The target is a THAP-type domain-containing protein from the TACK group.

Target sequence (residues cited without a prefix): MGKVEKGITCSVLGCQESADRSMSLAKAKMSQDLDFDNSKKRVYLCRNHYKDWKKSSKEDRENERMRWN

Starting antibody Fv (heavy chain H: and light chain L:, each numbered sequentially): VH: EVQLVESGGGLVKPGGSLKLSCAASGFTFIFHRMSWVRQTPEKRLEWVAMITAILGKTYYPDSVKGRFTISRDNAKNTLYLQMSSLRSEDTAMYYCARDNQLIGMQYWGQGTLVTVSA VL: DIQMTQSPASQSASLGESVTITCLASQTINDDLAWYQQKPGKSPQLLIYAASNLFDGVPSRFSGSGSGTKFSFKISSLQAEDFVSYYCQQYFSIPYTFGGGTKLEIK

Modelled complex:
């Protein structure tokens, strides 16, 4: 039996890159750029999509804390 | 303070083309996904296009795929819907909406009427 | 595609009464359901998101509940301005789909 630490695949629809980060689906959906399989509770992001997530979720993360949008 | 104003509707013959615009203000346009939703004369609501925020990925239902193209000009804070090969069943009030995958369609414009008739 | 079946198509009620509108999804949508109000001649306005959360500025007489496939929308103590149309919408998966609507009429 070979022992291999397997990289989980990025959860962004259509992406096949190895994942680098994980977060809840709810946190991931604060990005208005990235789309996911909404039947899963965890989202795994490759490095590039994590960078995209940080940029595109900034306003929603601020609004979630303040609750006026 | 959030405002969305559609324009470009009108009367067009079947097979014709029309380009709708939606002017956005009161929010940072590039951070928001945007949708077009139409309402038929029978008052049925139908989603017809979505474009994601910065990356600009586009999505369509089968009923309009290949005939409608959503696009955005982030420098002008403007959303577009290019419609071609128009059919009578495309007659509707067309709304643009600020979309959010946690909330749905938070803000809607007033609509622009498209009538496709021989 | 996820079909949203909204009922009833129309409902009569009196001021001060309560009404309940339902939406059934053809498959699970978790809680990715919104409720919209549409006044005559106006665009839809968001009332409820994520099945049960009031959008900003929405009066507390509006409420929503449910998850999975069955969802309810309730208006308590009906006001004159509430006798308009209501729609549910799923945003769980593309294509996004709406219920057929409910027109609420005053007796």
């Amino acid at each position: 039996m070979g022992k291999v630490e397997k990289g989980i695949t990025c959860s962004v629809l259509g992406c096949q890159e190895s994942a680098d980060r994980s977060m809840s689906l709810a946190k991931a959906k604060m990005s208005q750029d990235l789309d996911f399989d909404n039947s899963k509770k965890r989202v795994y992001l490759c490095r590039n999509h994590y960078k995209d997530w940080k940029k595109s979720s900034k306003e929603d993360r601020e609004n979630e804390r303040m609750r006026w949008n | 303070e959030v405002q969305l104003v559609e324009s470009g509707g009108g009367l067009v013959k079947p097979g014709g083309s029309l380009k709708l615009s939606c002017a956005a203000s009161g929010f940072t346009f590039i951070f928001h996904r945007m949708s077009w939703v139409r309402q038929t004369p029978e008052k049925r609501l139908e989603w017809v296009a979505m474009i994601t925020a910065i990356l600009g990925k586009t999505y369509y239902p089968d009923s309009v795929k290949g005939r409608f193209t959503i696009s955005r000009d982030n420098a002008k804070n403007t959303l577009y819907l290019q419609m071609s090969s128009l059919r009578s069943e495309d007659t509707a009030m067309y709304y643009c909406a600020r979309d959010n995958q946690l909330i749905g369609m938070q803000y809607w414009g007033q609509g622009t009427l498209v009538t496709v008739s021989a | 595609d996820i079909q949203m079946t909204q009922s009833p198509a129309s409902q009569s009620a009196s001021l001060g009464e309560s009404v309940t509108i339902t939406c059934l999804a053809s498959q699970t949508i978790n809680d990715d359901l919104a409720w919209y109000q549409q006044k005559p001649g106006k665009s839809p306005q968001l009332l409820i998101y994520a099945a049960s959360n009031l959008f900003d500025g929405v009066p507390s007489r509006f409420s929503g509940s449910g998850s999975g496939t069955k969802f309810s929308f309730k208006i308590s103590s009906l006001q004159a301005e509430d006798f308009v149309s209501y729609y549910c919408q799923q945003y769980f998966s593309i294509p996004y789909t709406f219920g057929g609507g409910t027109k609420l009429e005053i007796k």

Every structure and binding effect described here is predicted by computation, not measured.

## Mutant 1: H:Y59Q

H:Tyr59, in CDR-H2, lies against the target's Asp35 and hydrogen-bonds to it. Changing it to glutamine is predicted to be harmless but no gain, and the starting design stays. H:Gln59 makes no lasting contact with the target, which suggests that the tyrosine's contacts are dispensable.

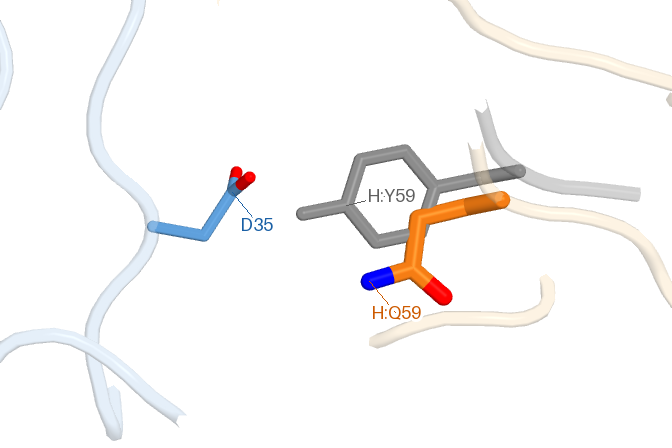
H:Y59Q beside Asp35, with the old side chain gray, the new one orange and target residues blue. Throughout, dashed lines are the polar contacts of just the one model drawn; only those that persist from model to model count as bonds in the text.

## Mutant 2: H:L102P

H:Leu102, in CDR-H3, rests against Lys29 and Met30. With proline here, predicted affinity falls, and the change is dropped. H:Pro102 reaches only Lys29, and H:Ile54 loses touch with Ser56. Proline's restricted backbone may suit this loop poorly.

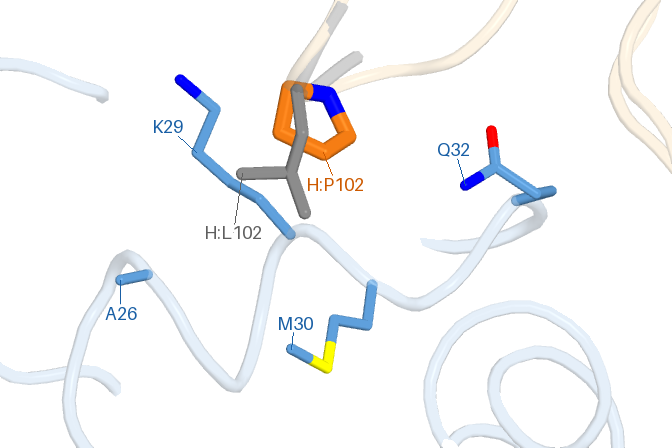
H:L102P with Ala26, Lys29, Met30 and Gln32.

## Mutant 3: H:Y59H and H:N100H

H:Tyr59 contacts Asp35, while H:Asn100 in CDR-H3 touches Gln32 and hydrogen-bonds to Asp60. The double mutant is more likely to bind, by the model, and becomes the best design so far.

H:His59 keeps a hydrogen bond to Asp35. H:His100 retains the asparagine's contacts and adds a hydrogen bond to Gln32, although H:Leu102 loses Met30. Histidine can both donate and accept hydrogen bonds, so linking Gln32 and Asp60 is a plausible benefit, but neither change is tested alone.

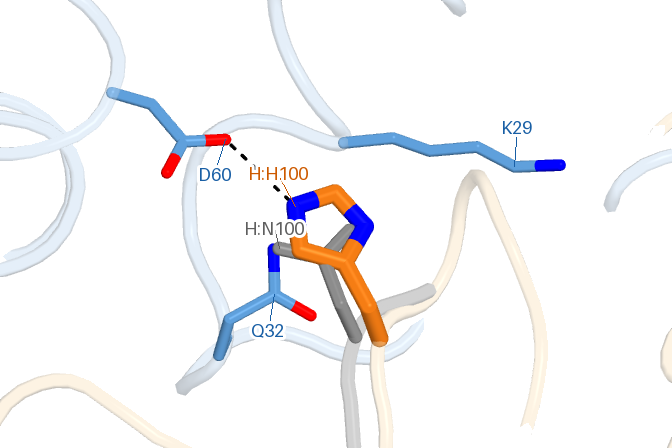
H:N100H with Lys29, Gln32 and Asp60.

## Mutant 4: H:T28K, H:R33H and H:I54W

In CDR-H1, H:Thr28 hydrogen-bonds to Glu59, and H:Arg33 contacts Gln32 and forms a salt bridge with Asp35. In CDR-H2, H:Ile54 lies against Lys55 and Ser56, its backbone bonded to Asp33. The combination is predicted to weaken binding greatly and is discarded. The model cannot place this antibody reliably, so no new contacts can be read. Losing the salt bridge is one possible cause.

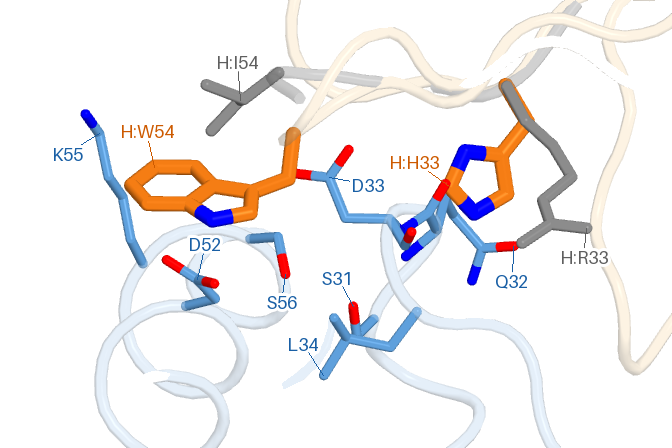
H:I54W and H:R33H, laid onto the earlier design's pose, with Ser31 to Leu34, Asp52, Lys55 and Ser56.

## Mutant 5: H:I54L

Leucine replaces the isoleucine that meets Asp33, Lys55 and Ser56. Predicted affinity holds about level, and mutant 3 remains the best design so far. H:Leu54 makes the same contacts, though neighboring H:Leu55 loses Asp52. The exact branching of this side chain seems to matter little.

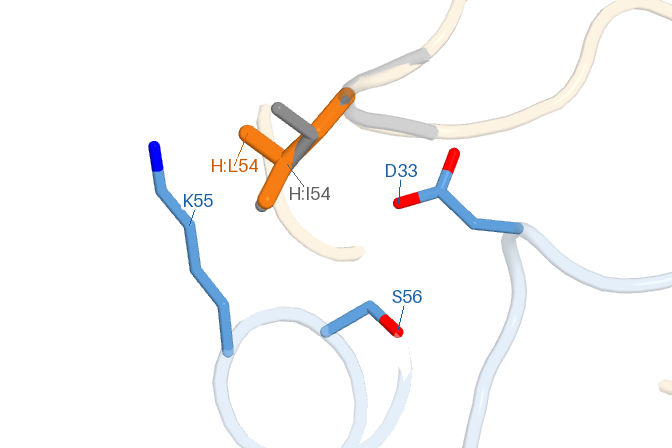
H:I54L with Asp33, Lys55 and Ser56.

## Mutant 6: H:R33M, H:M50Y and H:H100P

H:Arg33 holds Gln32 and Asp35, H:Met50 only grazes Asp35, and H:His100 links Gln32 and Asp60. These changes are expected to hurt badly and are not kept. No trustworthy complex emerges. Methionine and proline cannot reproduce the polar side-chain bonds they replace, which may be the reason, though the tyrosine could also contribute.

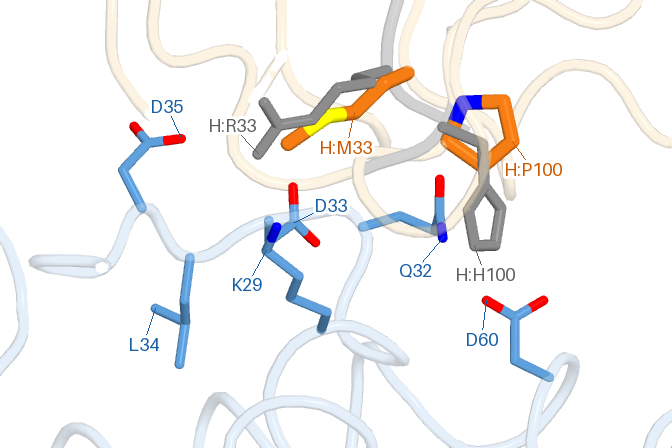
H:R33M and H:H100P with Lys29, Gln32 to Asp35, and Asp60.

## Mutant 7: H:A53Y, H:H59N and L:Y91T

H:Ala53 sits against Gln32, and its backbone hydrogen-bonds to Gln32 and Asp33. H:His59 bonds to Asp35, and L:Tyr91 in CDR-L3 just brushes Asn38. This mutant is far less likely to bind, by the model, and is set aside. Its position on the target is uncertain. A tyrosine may be too bulky where the backbones meet at H:53, but that change is not isolated.

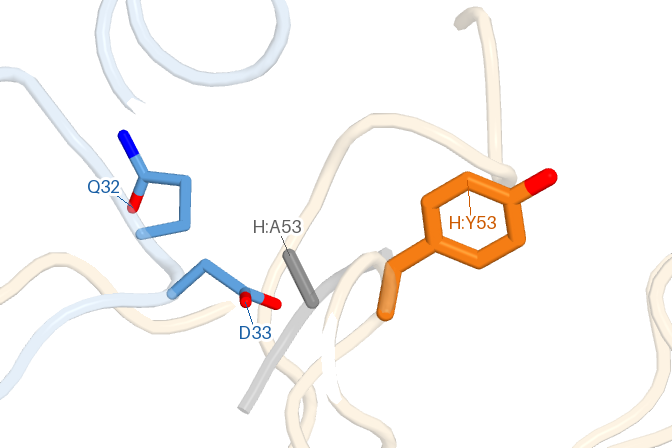
H:A53Y with Gln32 and Asp33.

## Mutant 8: H:A53G, H:I54R and H:D99V

H:Ala53 and H:Ile54 line Gln32 and Asp33, with the isoleucine also reaching Lys55 and Ser56. H:Asp99 in CDR-H3 has only marginal contact with Gln32. Predicted affinity rises, making this the best design so far.

H:Arg54 forms salt bridges with Asp33 and Asp52, despite the like charge of nearby Lys55. H:Gly53 keeps the backbone bond to Gln32, and H:Val99 remains marginal. H:Arg33 shifts its hydrogen bond from the backbone of Gln32 to that of Leu34. H:Gly53 and H:Leu55 lack the earlier bonds to Asp33, and H:Phe31 leaves Glu59. Better charge matching with this acidic patch is a likely explanation, though credit belongs to the set.

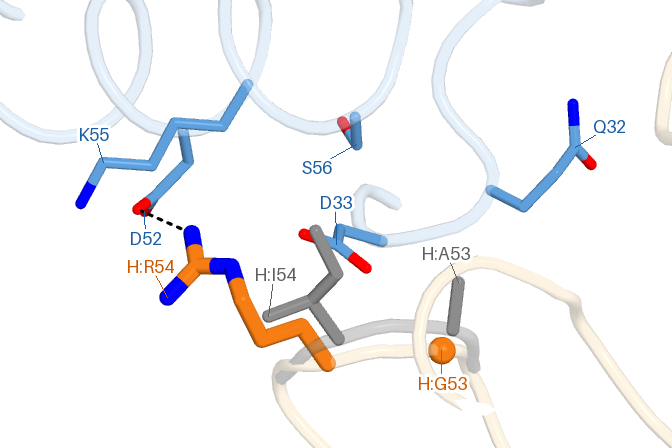
H:I54R and H:A53G with Gln32, Asp33, Asp52, Lys55 and Ser56.

## Mutant 9: H:T52I and H:L102Q

H:Thr52 in CDR-H2 rests on Asp33, and H:Leu102 on Lys29. The pair is predicted to be very harmful and is not carried forward.

Both contacts survive, H:Gln102 adds a hydrogen bond to the Ala26 backbone, and H:Lys57 gains a salt bridge with Asp35. However, H:Gly53 and H:Gln101 lose their bonds to the backbone of Gln32 and Leu34, respectively, and H:Leu55 leaves Asp52. A looser hold on the target's loop may outweigh the gains.

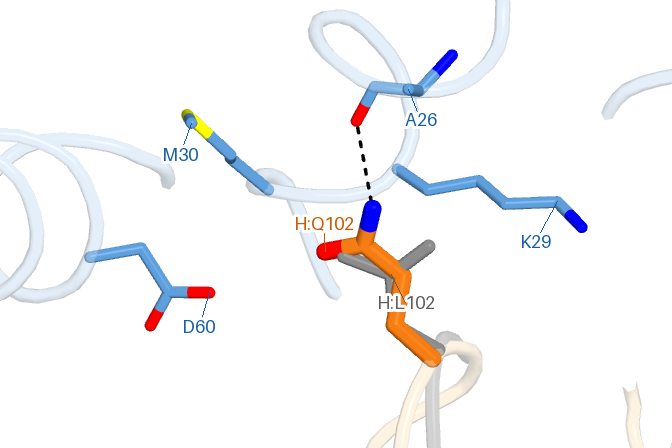
H:L102Q with Ala26, Lys29, Met30 and Asp60.

## Mutant 10: H:R33Y and H:L102W

Aromatic residues replace H:Arg33, which engages Gln32, Leu34 and Asp35, and H:Leu102, which touches Lys29. Predicted affinity falls steeply, so mutant 8 stands. The model finds no dependable binding arrangement. Tyrosine cannot form the salt bridge, and tryptophan may crowd H:102; either could be responsible.

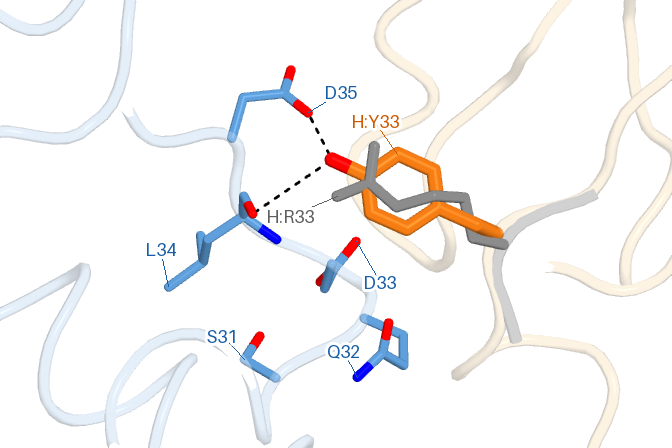
H:R33Y with Ser31 to Asp35.

## Mutant 11: H:R54T, H:L55F and H:H100Y

H:Arg54 pairs with Asp33 and Asp52, H:Leu55 lies against the same residues, and H:His100 bonds to Gln32 and Asp60. The mutant is predicted to weaken binding sharply and is dropped.

H:Thr54 hydrogen-bonds to Asp33 but forms no salt bridges. H:Tyr100 bonds to Asp60 but no longer to Gln32. H:Phe55 adds contact with Leu34, its backbone and that of H:Gly53 bond to Asp33, and H:Phe31 regains Glu59. These additions apparently cannot make up for the lost interactions.

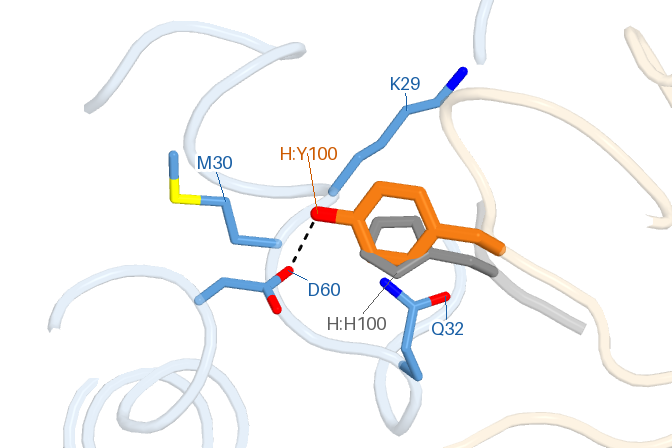
H:H100Y with Lys29, Met30, Gln32 and Asp60.

## Mutant 12: H:L102A

The leucine resting on Lys29 is shortened to alanine. This is expected to help, and the mutant becomes the best design so far. H:Ala102 still touches Lys29, so the contacts do not explain the gain. A small residue may let CDR-H3 settle more easily, without the backbone restriction of proline.

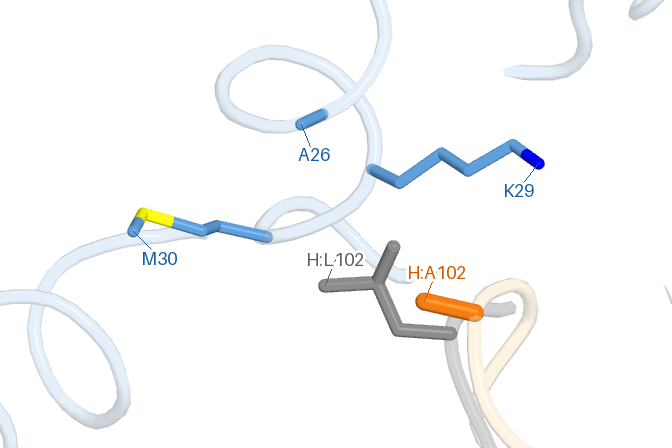
H:L102A with Ala26, Lys29 and Met30.

## Mutant 13: H:H32R, H:R33M and H:T52G

H:His32 in CDR-H1 hydrogen-bonds to Glu59, H:Arg33 engages Gln32, Leu34 and Asp35, and H:Thr52 touches Asp33. The mutant is less likely to bind, by the model, and is not kept.

H:Arg32 gains salt bridges with Glu59 and Asp60, but H:Met33 retains only its contact with Gln32. H:Gly52 merely skims Gln32, and H:Arg54 sits less closely against Asp33. The new charge pairs seem insufficient to offset these losses.

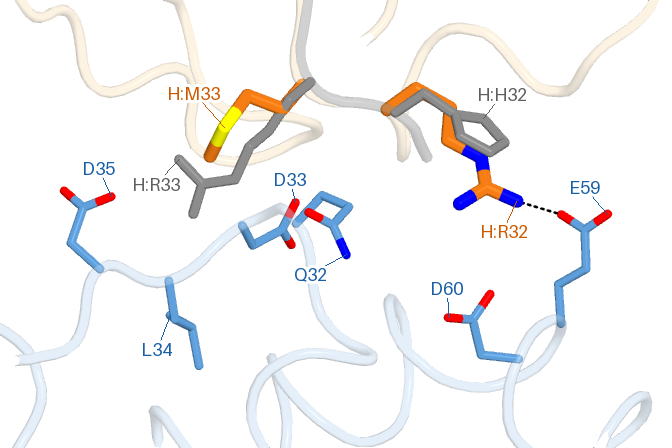
H:R33M and H:H32R with Gln32 to Asp35, Glu59 and Asp60.

## Mutant 14: H:R33H

Here the only change is to H:Arg33, the partner of Gln32, Leu34 and Asp35. Predicted affinity falls a long way, and the arginine stays.

H:His33 touches Gln32, Asp33 and Leu34, and hydrogen-bonds to the Gln32 backbone and to Asp35, but the salt bridge is gone. H:Phe31 gains Ser56, while H:Thr52 and H:Leu55 lose Asp33 and H:Arg54 loses Lys55. Arginine's charge and reach probably matter, consistent with the predicted loss in every mutant that replaces it.

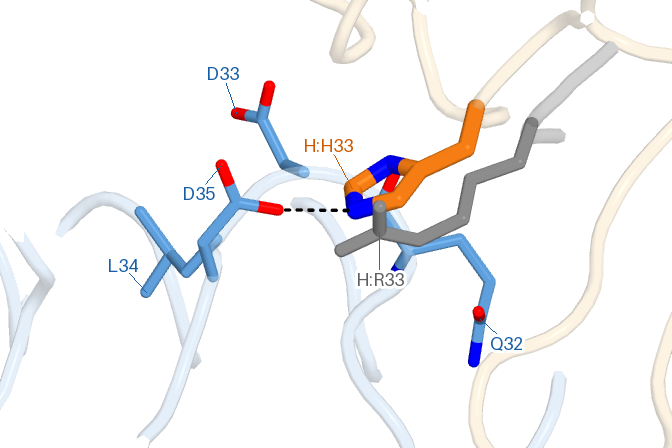
H:R33H with Gln32 to Asp35.

## Mutant 15: H:H100Y

Tyrosine replaces the histidine linking Gln32 and Asp60, now with no accompanying change. It is predicted to be harmful and is dropped. H:Tyr100 touches both residues but hydrogen-bonds only to Asp60, and H:His32 loses its bond to Glu59. The larger ring seems to fit this polar network less well.

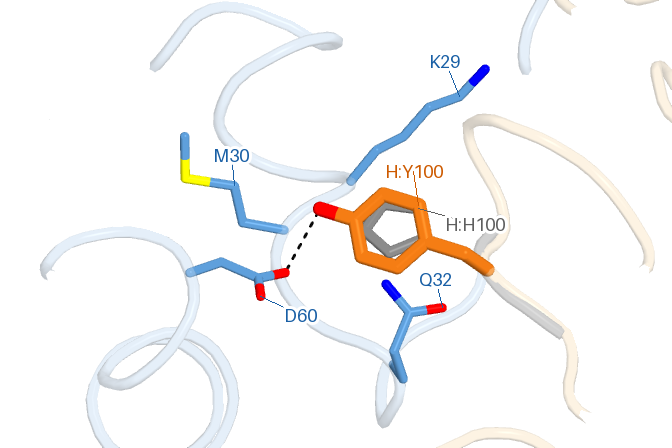
H:H100Y with Lys29, Met30, Gln32 and Asp60.

## What the target wants

The overall best is mutant 12, carrying H:A53G, H:I54R, H:Y59H, H:D99V, H:N100H and H:L102A. It is far more likely to bind than the starting design, by the model, and its interface is predicted with confidence.

Final sequence: VH: EVQLVESGGGLVKPGGSLKLSCAASGFTFIFHRMSWVRQTPEKRLEWVAMITGRLGKTHYPDSVKGRFTISRDNAKNTLYLQMSSLRSEDTAMYYCARVHQAIGMQYWGQGTLVTVSA VL: DIQMTQSPASQSASLGESVTITCLASQTINDDLAWYQQKPGKSPQLLIYAASNLFDGVPSRFSGSGSGTKFSFKISSLQAEDFVSYYCQQYFSIPYTFGGGTKLEIK

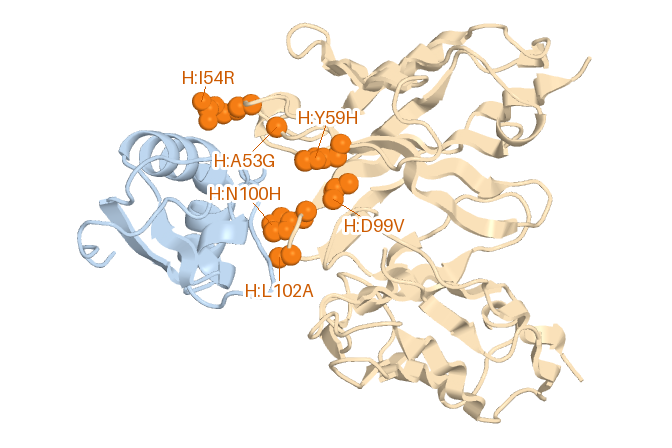
The final complex, with the target pale blue, the binder pale orange and side chains that differ from the start as orange spheres.

The predictions favor a close, polar hold on the target's loop from Ser31 to Asp35 and on the acidic helical residues beside it. Arginine at H:33, paired with Asp35, has the clearest support. Arginine at H:54, reaching Asp33 and Asp52, is favored as part of a combination. Histidine suits H:100, between Gln32 and Asp60. Small residues fit at H:53, where the backbones meet, and at H:102, beside Lys29. H:59 appears tolerant.

The interface also rests on unchanged residues, whose individual importance is untested. H:His32 bonds to Glu59, H:Thr52 and H:Leu55 lie against Asp33, and H:Gln101 bonds to the loop's backbone. L:Asp32 pairs with Lys29, and L:Phe92 covers Asn38 and Ser39.

The predictions argue against removing the charge at H:33, putting tyrosine at H:100 or proline at H:102, and, less certainly, adding bulk at H:53 or H:102. Extra contacts do not appear to pay when they cost the salt bridges or backbone bonds that hold the target's loop.